User: The target is a Mut7-C RNase domain-containing protein from Nitratifractor, possibly just one domain of it. The binder is a nanobody, and both chains are numbered sequentially.

Target: MDGILSEKSLMRDDRVSRAKPAFIADAHLGKLARHLRFGGWDTLYFPSIADGELLNLARIQERILLTRDRGIHLGKGVRLHRLEAEELLPALIELAETFDLADTYDPFTRCMVCNTELQPIEADAVRGKVPPLVSRHFHTFKTCPHCQRIYWPGDHYQRMLEEWKEIFTQVQNK

Starting nanobody: QVQLVESGGGLVQAGGSLRLSCAASGSISNFYAVGWYRQAPGKQRELVAAILSSGRINYADSVKGRFTLSRDNAKNTVYLQMNSLKPEDTAVYYCNVVNFGSYWGQGTQVTVSS

Predicted complex (target, then binder):
Amino acid sequence: MDGILSEKSLMRDDRVSRAKPAFIADAHLGKLARHLRFGGWDTLYFPSIADGELLNLARIQERILLTRDRGIHLGKGVRLHRLEAEELLPALIELAETFDLADTYDPFTRCMVCNTELQPIEADAVRGKVPPLVSRHFHTFKTCPHCQRIYWPGDHYQRMLEEWKEIFTQVQNK
Amino acid sequence: QVQLVESGGGLVQAGGSLRLSCAASGSISNFYAVGWYRQAPGKQRELVAAILSSGRINYADSVKGRFTLSRDNAKNTVYLQMNSLKPEDTAVYYCNVVNFGSYWGQGTQVTVSS
């Protein structure tokens, strides 16, 4: 039992940085949002959304608004991060550095499409829903309870892990 | 996909009350925000009240203490109880559900006469 350490942790200056950030992404940032979701960060994204609605959601849900648009009229109480990088990978590096994303990285936990937390699913229950070679080769499956997509640590997953490894390496070398 | 049907609008004297209802036809089990916006003529649409997934309810400052947002999960229905109505509350009121997408009702007119 480390209750004394828990009290010291609450007194540490980095308590905010340990909190897992939540984002809402501008309508032009769909790829960025999907990559953040892969890393386990709650990231809202809607292909079409009015600026006023976007700002209201950011404020009331205490989300960091991600945008490149200088013309967005800020409302009171909105946390905003204006992206400087124009390309996907540099933008992810920028965010990883700004929000210490390595500290809260948790892949294989959130649906890249729906932003819903994934749930474990038994390998027997995926039979007929994934290619037979997948059901035979992999033992760990998760599903999105909203859209029923099934996730497993296949080649696509491994490529995303390597991408995030490179992102965090770039942040360290700065 | 979520379809939203509002009801309960109308004409009421200042100081009166109205209760708006919004029935959702479709799943809203994984919502980020559910609530009401309003738009008066010549003004931008503004947030009135929203229930967040945490259960917290956010109210616009102009309606705090007068309006109460509630939800009946069994009926997939959201309610806005509007008390102590003022002419400034006159607007079209829109139900909004944010989950996988952002969905809006057709709007219901509330007119508060002095």

Where does it sit?

Reply: On a helical stretch of the target, from E53 to Q61, and nearby loops carrying L44, F46, C114, N115 and H146. All structures and binding effects here are model predictions, not experimental findings.

User: The binder's A33 in CDR1 only grazes target L57 and Q61, and N99 in CDR3 grazes F46. Does A33Q+N99T do anything to binding?

Reply: Yes, it strengthens predicted binding and becomes the current lead. Q33 rests against L57 and I60 and hydrogen-bonds to Q61, while T99 stays peripheral. Glutamine's reach probably helps, though neither mutation is isolated here.

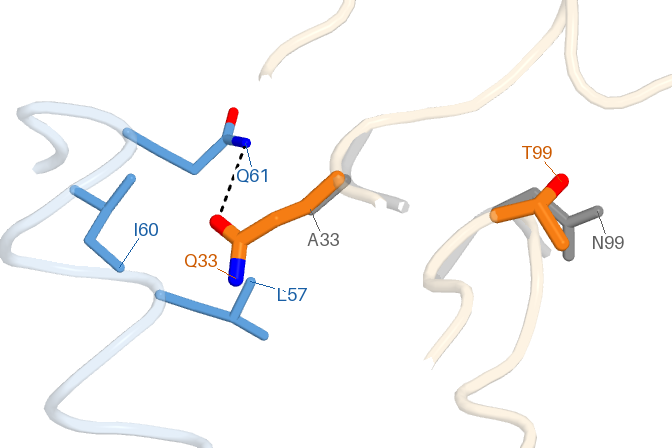
A33Q+N99T near target L57, I60 and Q61, with old side chains gray, new ones orange and target residues blue. Each close-up shows one of several predicted models, with close polar atoms joined by dashes; the text goes by what most predictions agree on, which may be fewer bonds.

User: The binder's S102 in CDR3 hydrogen-bonds to target E53. With Q33A+S102R, which also removes that glutamine, does it hold on differently?

Reply: Yes, it is predicted to lose hold badly, with no reliable placement. Arginine may be too bulky here, but the lost glutamine confounds that reading.

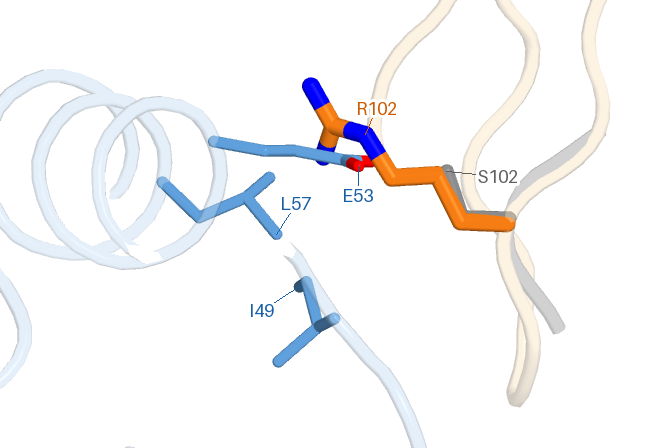
S102R, overlaid on the earlier pose, near target I49, E53 and L57.

User: The binder's F100 in CDR3 lies against target C114 and H146. Does F100S undermine the current lead?

Reply: No, it keeps pace in the predictions, and the lead stays. Serine still touches C114 and hydrogen-bonds to H146, suggesting that a polar contact can replace the ring.

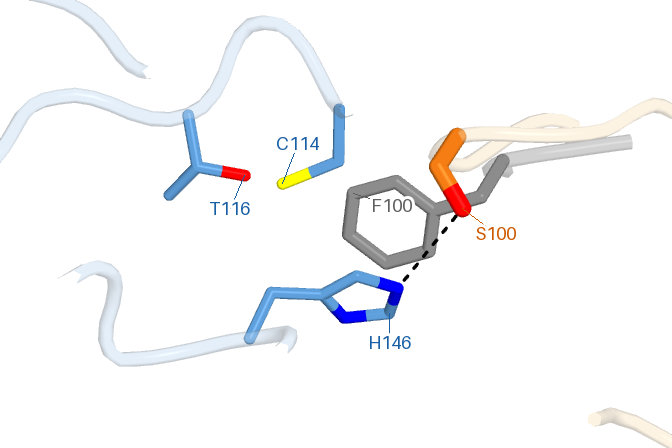
F100S beside target C114, T116 and H146.

User: The binder's Y32 in CDR1 touches target L44, hydrogen-bonds to N115, and makes a backbone hydrogen bond to Q61. Does Y32H affect binding?

Reply: Yes, predicted binding weakens sharply. Histidine keeps the L44 and Q61 contacts but loses N115, probably because it lacks the reach of tyrosine's hydroxyl.

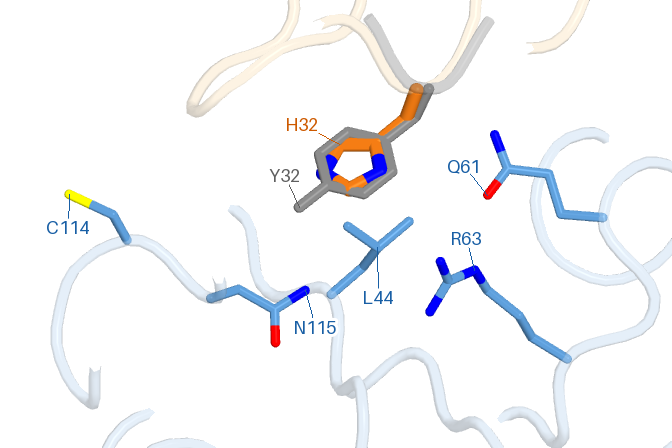
Y32H among target L44, Q61, R63, C114 and N115.

User: The binder's A50 in CDR2 just brushes target I60. Does A50S change its hold?

Reply: Yes, the modelled hold is far worse, and no dependable pose emerges. A hydroxyl may be unwelcome beside hydrophobic I60, though such a light contact explains little.

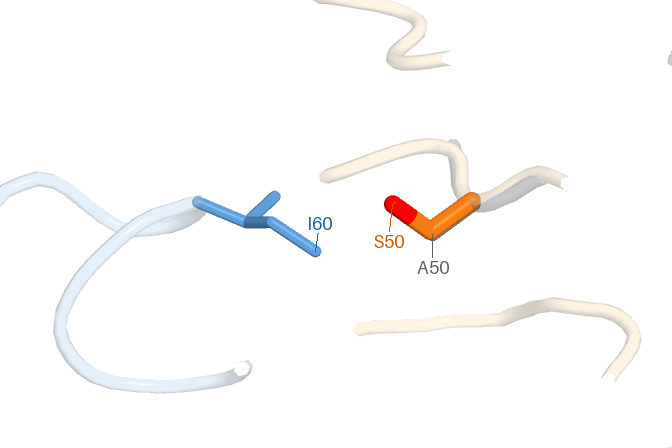
A50S, overlaid on the earlier pose, beside target I60.

User: The binder's L52 in CDR2 leans on target I60 and Q61, and F100 still meets C114 and H146. Does L52V+F100E undermine the lead?

Reply: No, it builds on it with a large predicted gain and becomes the current lead. V52 pulls back from the helix, while E100 keeps both contacts and adds a hydrogen bond to H146. Carboxylate suits histidine, but serine's bond there brings no gain, so valine may contribute too.

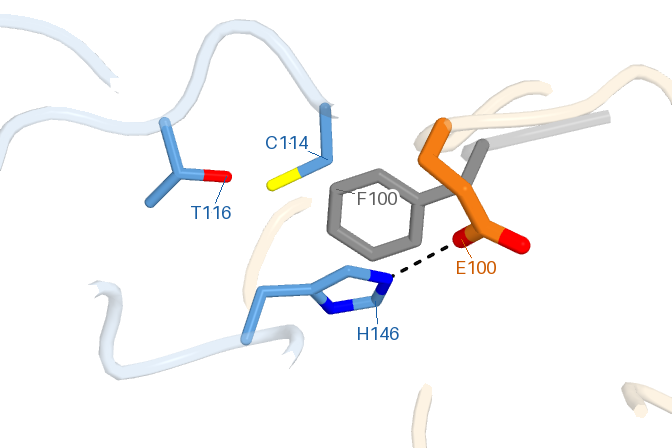
F100E beside target C114, T116 and H146.

User: Q33A+E100F reverts the binder's partners for target Q61 and H146. Does that do anything?

Reply: Yes, it weakens predicted binding. Both hydrogen bonds disappear, and A33 only skims L57 and I60, though F100 still meets C114 and H146. The polar pair seems useful, but their shares can't be separated.

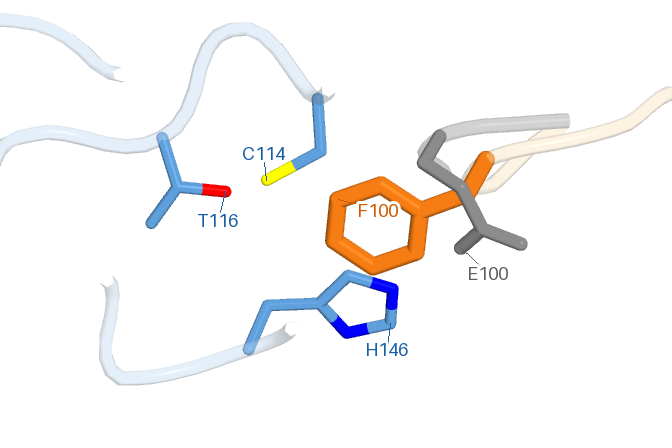
E100F beside target C114, T116 and H146.

User: In the binder's CDR3, V98 nestles against target F46 and L57, and G101 grazes F46. Does V98T+G101E hold on differently?

Reply: Yes, its predicted hold is much poorer, with no trustworthy pose. Both mutations bring polar groups toward a hydrophobic patch, so either could be responsible.

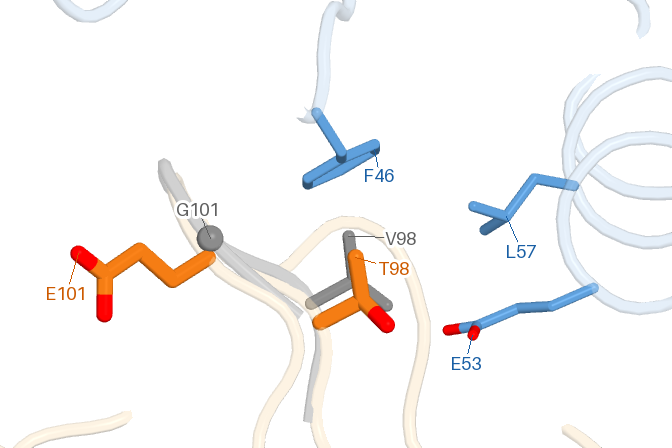
V98T+G101E near target F46, E53 and L57.

User: Does S102G, removing the binder's hydroxyl that bonds to target E53, undermine the lead?

Reply: Yes, severely in the predictions, which find no convincing placement. Glycine leaves no side chain to meet the target and may also loosen CDR3.

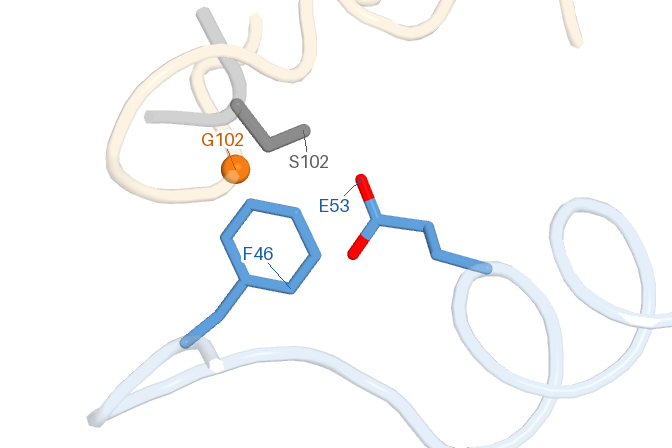
S102G near target F46 and E53.

User: The binder's Q33 touches target L57 and I60 and bonds to Q61. Does Q33M affect binding?

Reply: Yes, predicted binding drops steeply. Methionine preserves the L57 and I60 contacts but loses the Q61 hydrogen bond, suggesting that glutamine's amide matters beyond filling space.

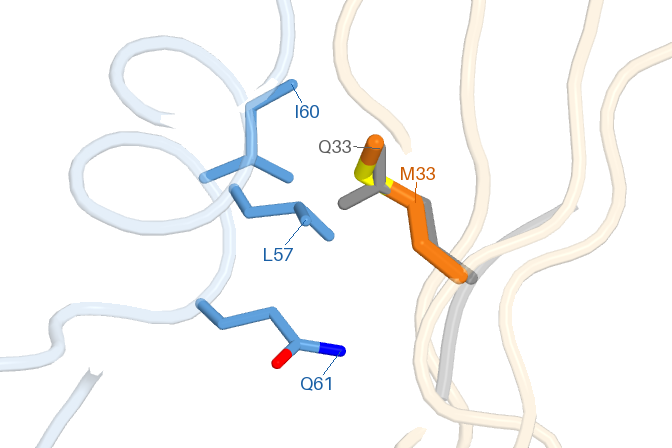
Q33M beside target L57, I60 and Q61.

User: The binder's R56 in CDR2 hydrogen-bonds to the backbone of target I60. Does R56G change its hold?

Reply: Yes, it is expected to hold far less well. Glycine makes no lasting contact, which probably releases an anchor at that end of the helix.

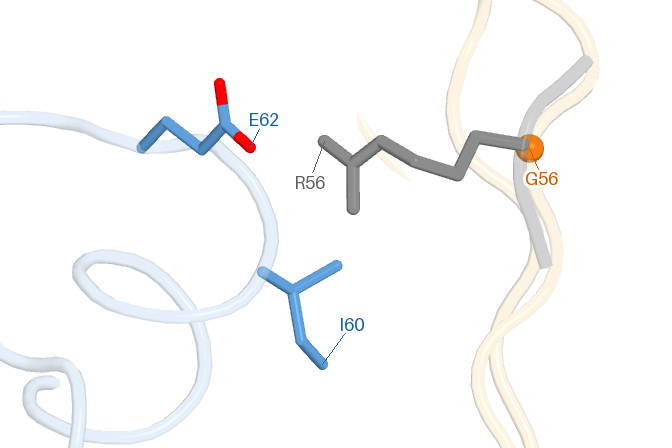
R56G near target I60 and E62.

User: The binder's T99 grazes target F46, and S102 still bonds to E53. Does T99S+S102D undermine the lead?

Reply: Yes, by a wide predicted margin. S99 remains peripheral, but D102 puts negative charge beside E53. Binder Y37 and E100 also lose their hydrogen bonds to target N56 and H146. Repulsion is plausible, though not isolated.

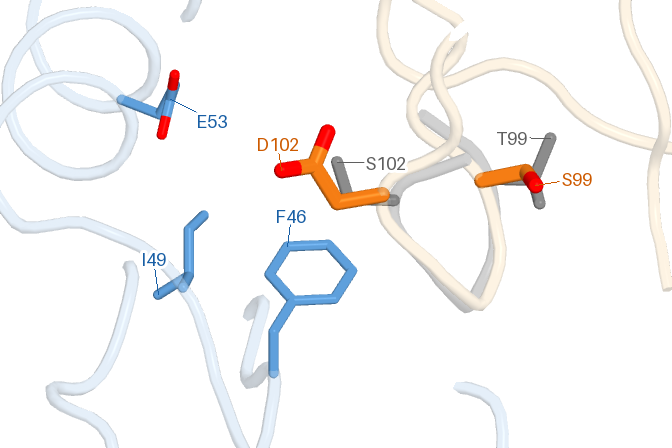
T99S+S102D near target F46, I49 and E53.

User: Does S102L, at that same E53-bonding serine, do anything to binding?

Reply: Yes, it strengthens predicted binding and becomes the current lead. Leucine gives up the bond and settles against target F46 and I49, while the binder's framework Y37 gains contact with E53. Covering those hydrophobic residues apparently outweighs the loss.

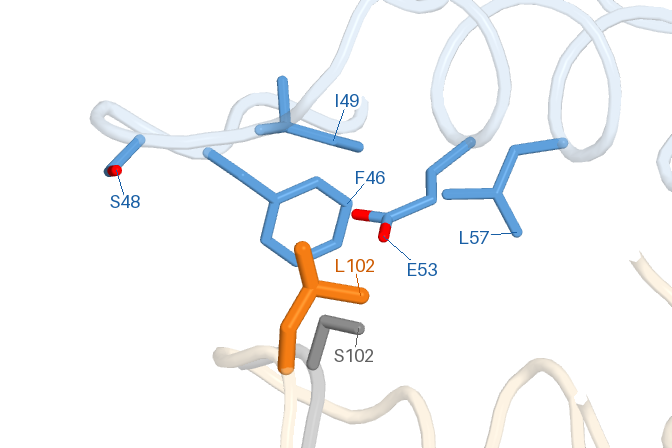
S102L among target F46, S48, I49, E53 and L57.

User: With the binder's L102 against target F46 and I49, does L102I hold on differently?

Reply: Yes, the computed hold is far weaker. Isoleucine touches the same pair, and binder R56 gains a salt bridge to target E62. However, Y32 loses its bond to N115's backbone, Y37 its bond to N56, and Q33 its L57 contact. Branching nearer the backbone may shift the whole binder.

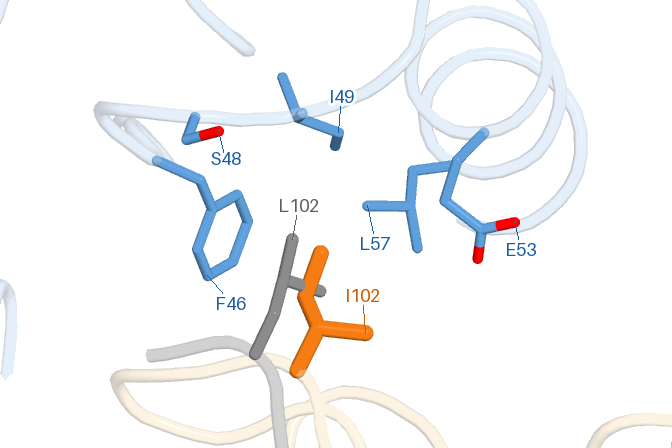
L102I among target F46, S48, I49, E53 and L57.

User: The binder's G101 only brushes target F46. Does G101I undermine the lead?

Reply: No, it is predicted to keep pace, and the lead stays. Isoleucine also just brushes F46, so its bulk seems to add little. Binder Y32 loses its bond to target N115's backbone without apparent net cost.

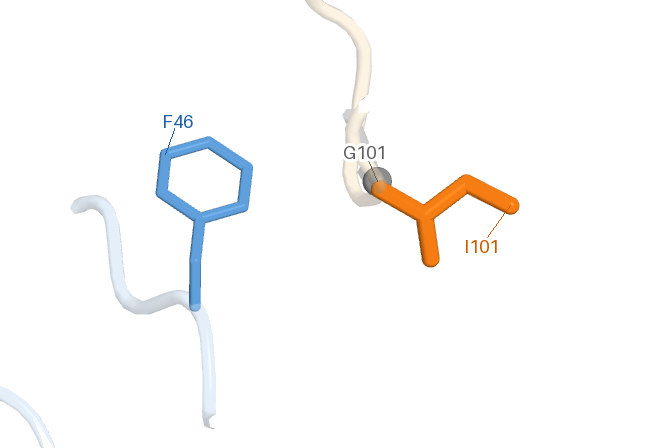
G101I beside target F46.

User: In the lead, Y32 meets target L44 and Q61 and bonds to N115's side chain and backbone, while T99 grazes F46. Does Y32H+T99A affect binding?

Reply: Yes, it weakens predicted binding. H32 keeps L44 and Q61 but loses N115, A99 stays peripheral, and binder Q33 slips off L57. Histidine is the likelier cause, given its effect alone.

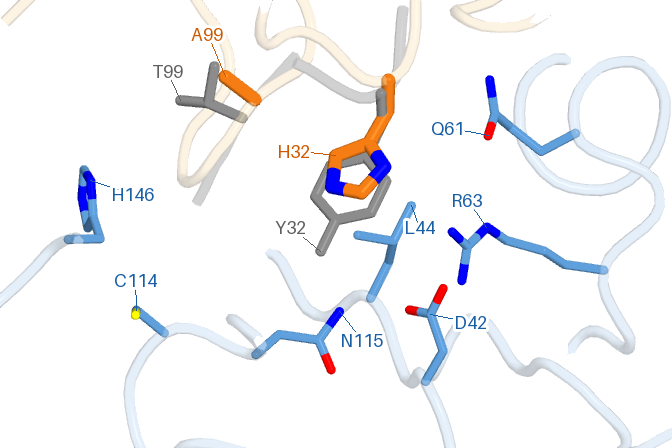
Y32H+T99A near target D42, L44, Q61, R63, C114, N115 and H146.

User: Which design comes out best overall?

Reply: The one carrying A33Q+L52V+N99T+F100E+S102L, with a confidently modelled interface and far better predicted binding than the start.

Its sequence: QVQLVESGGGLVQAGGSLRLSCAASGSISNFYQVGWYRQAPGKQRELVAAIVSSGRINYADSVKGRFTLSRDNAKNTVYLQMNSLKPEDTAVYYCNVVTEGLYWGQGTQVTVSS

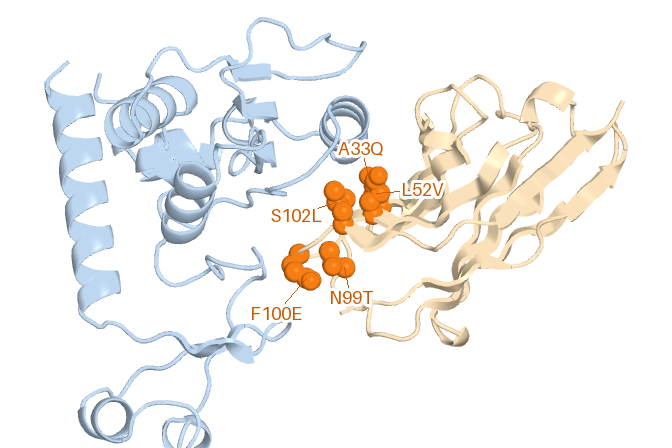
The final complex, target pale blue and binder pale orange, with changed side chains as orange spheres.

User: So what does this target want from a binder?

Reply: The predictions favor hydrophobic cover ringed by well-placed hydrogen bonds. On the binder, V98 covers target F46 and L57, and leucine at 102 covers F46 and I49. Tyrosine at 32 reaches N115, glutamine at 33 pairs with Q61, and arginine at 56 holds I60's backbone. Glutamate at 100 bonds to H146, though its gain comes together with V52. Binder Y37, L47, N58 and W104 support the helix contact, but none is mutated here.

The predictions disfavor histidine at 32, methionine at 33, serine at 50, glycine at 56 or 102, and isoleucine at 102. Charge at 102 and polar additions at 98 and 101 also look risky, on evidence from paired mutations only.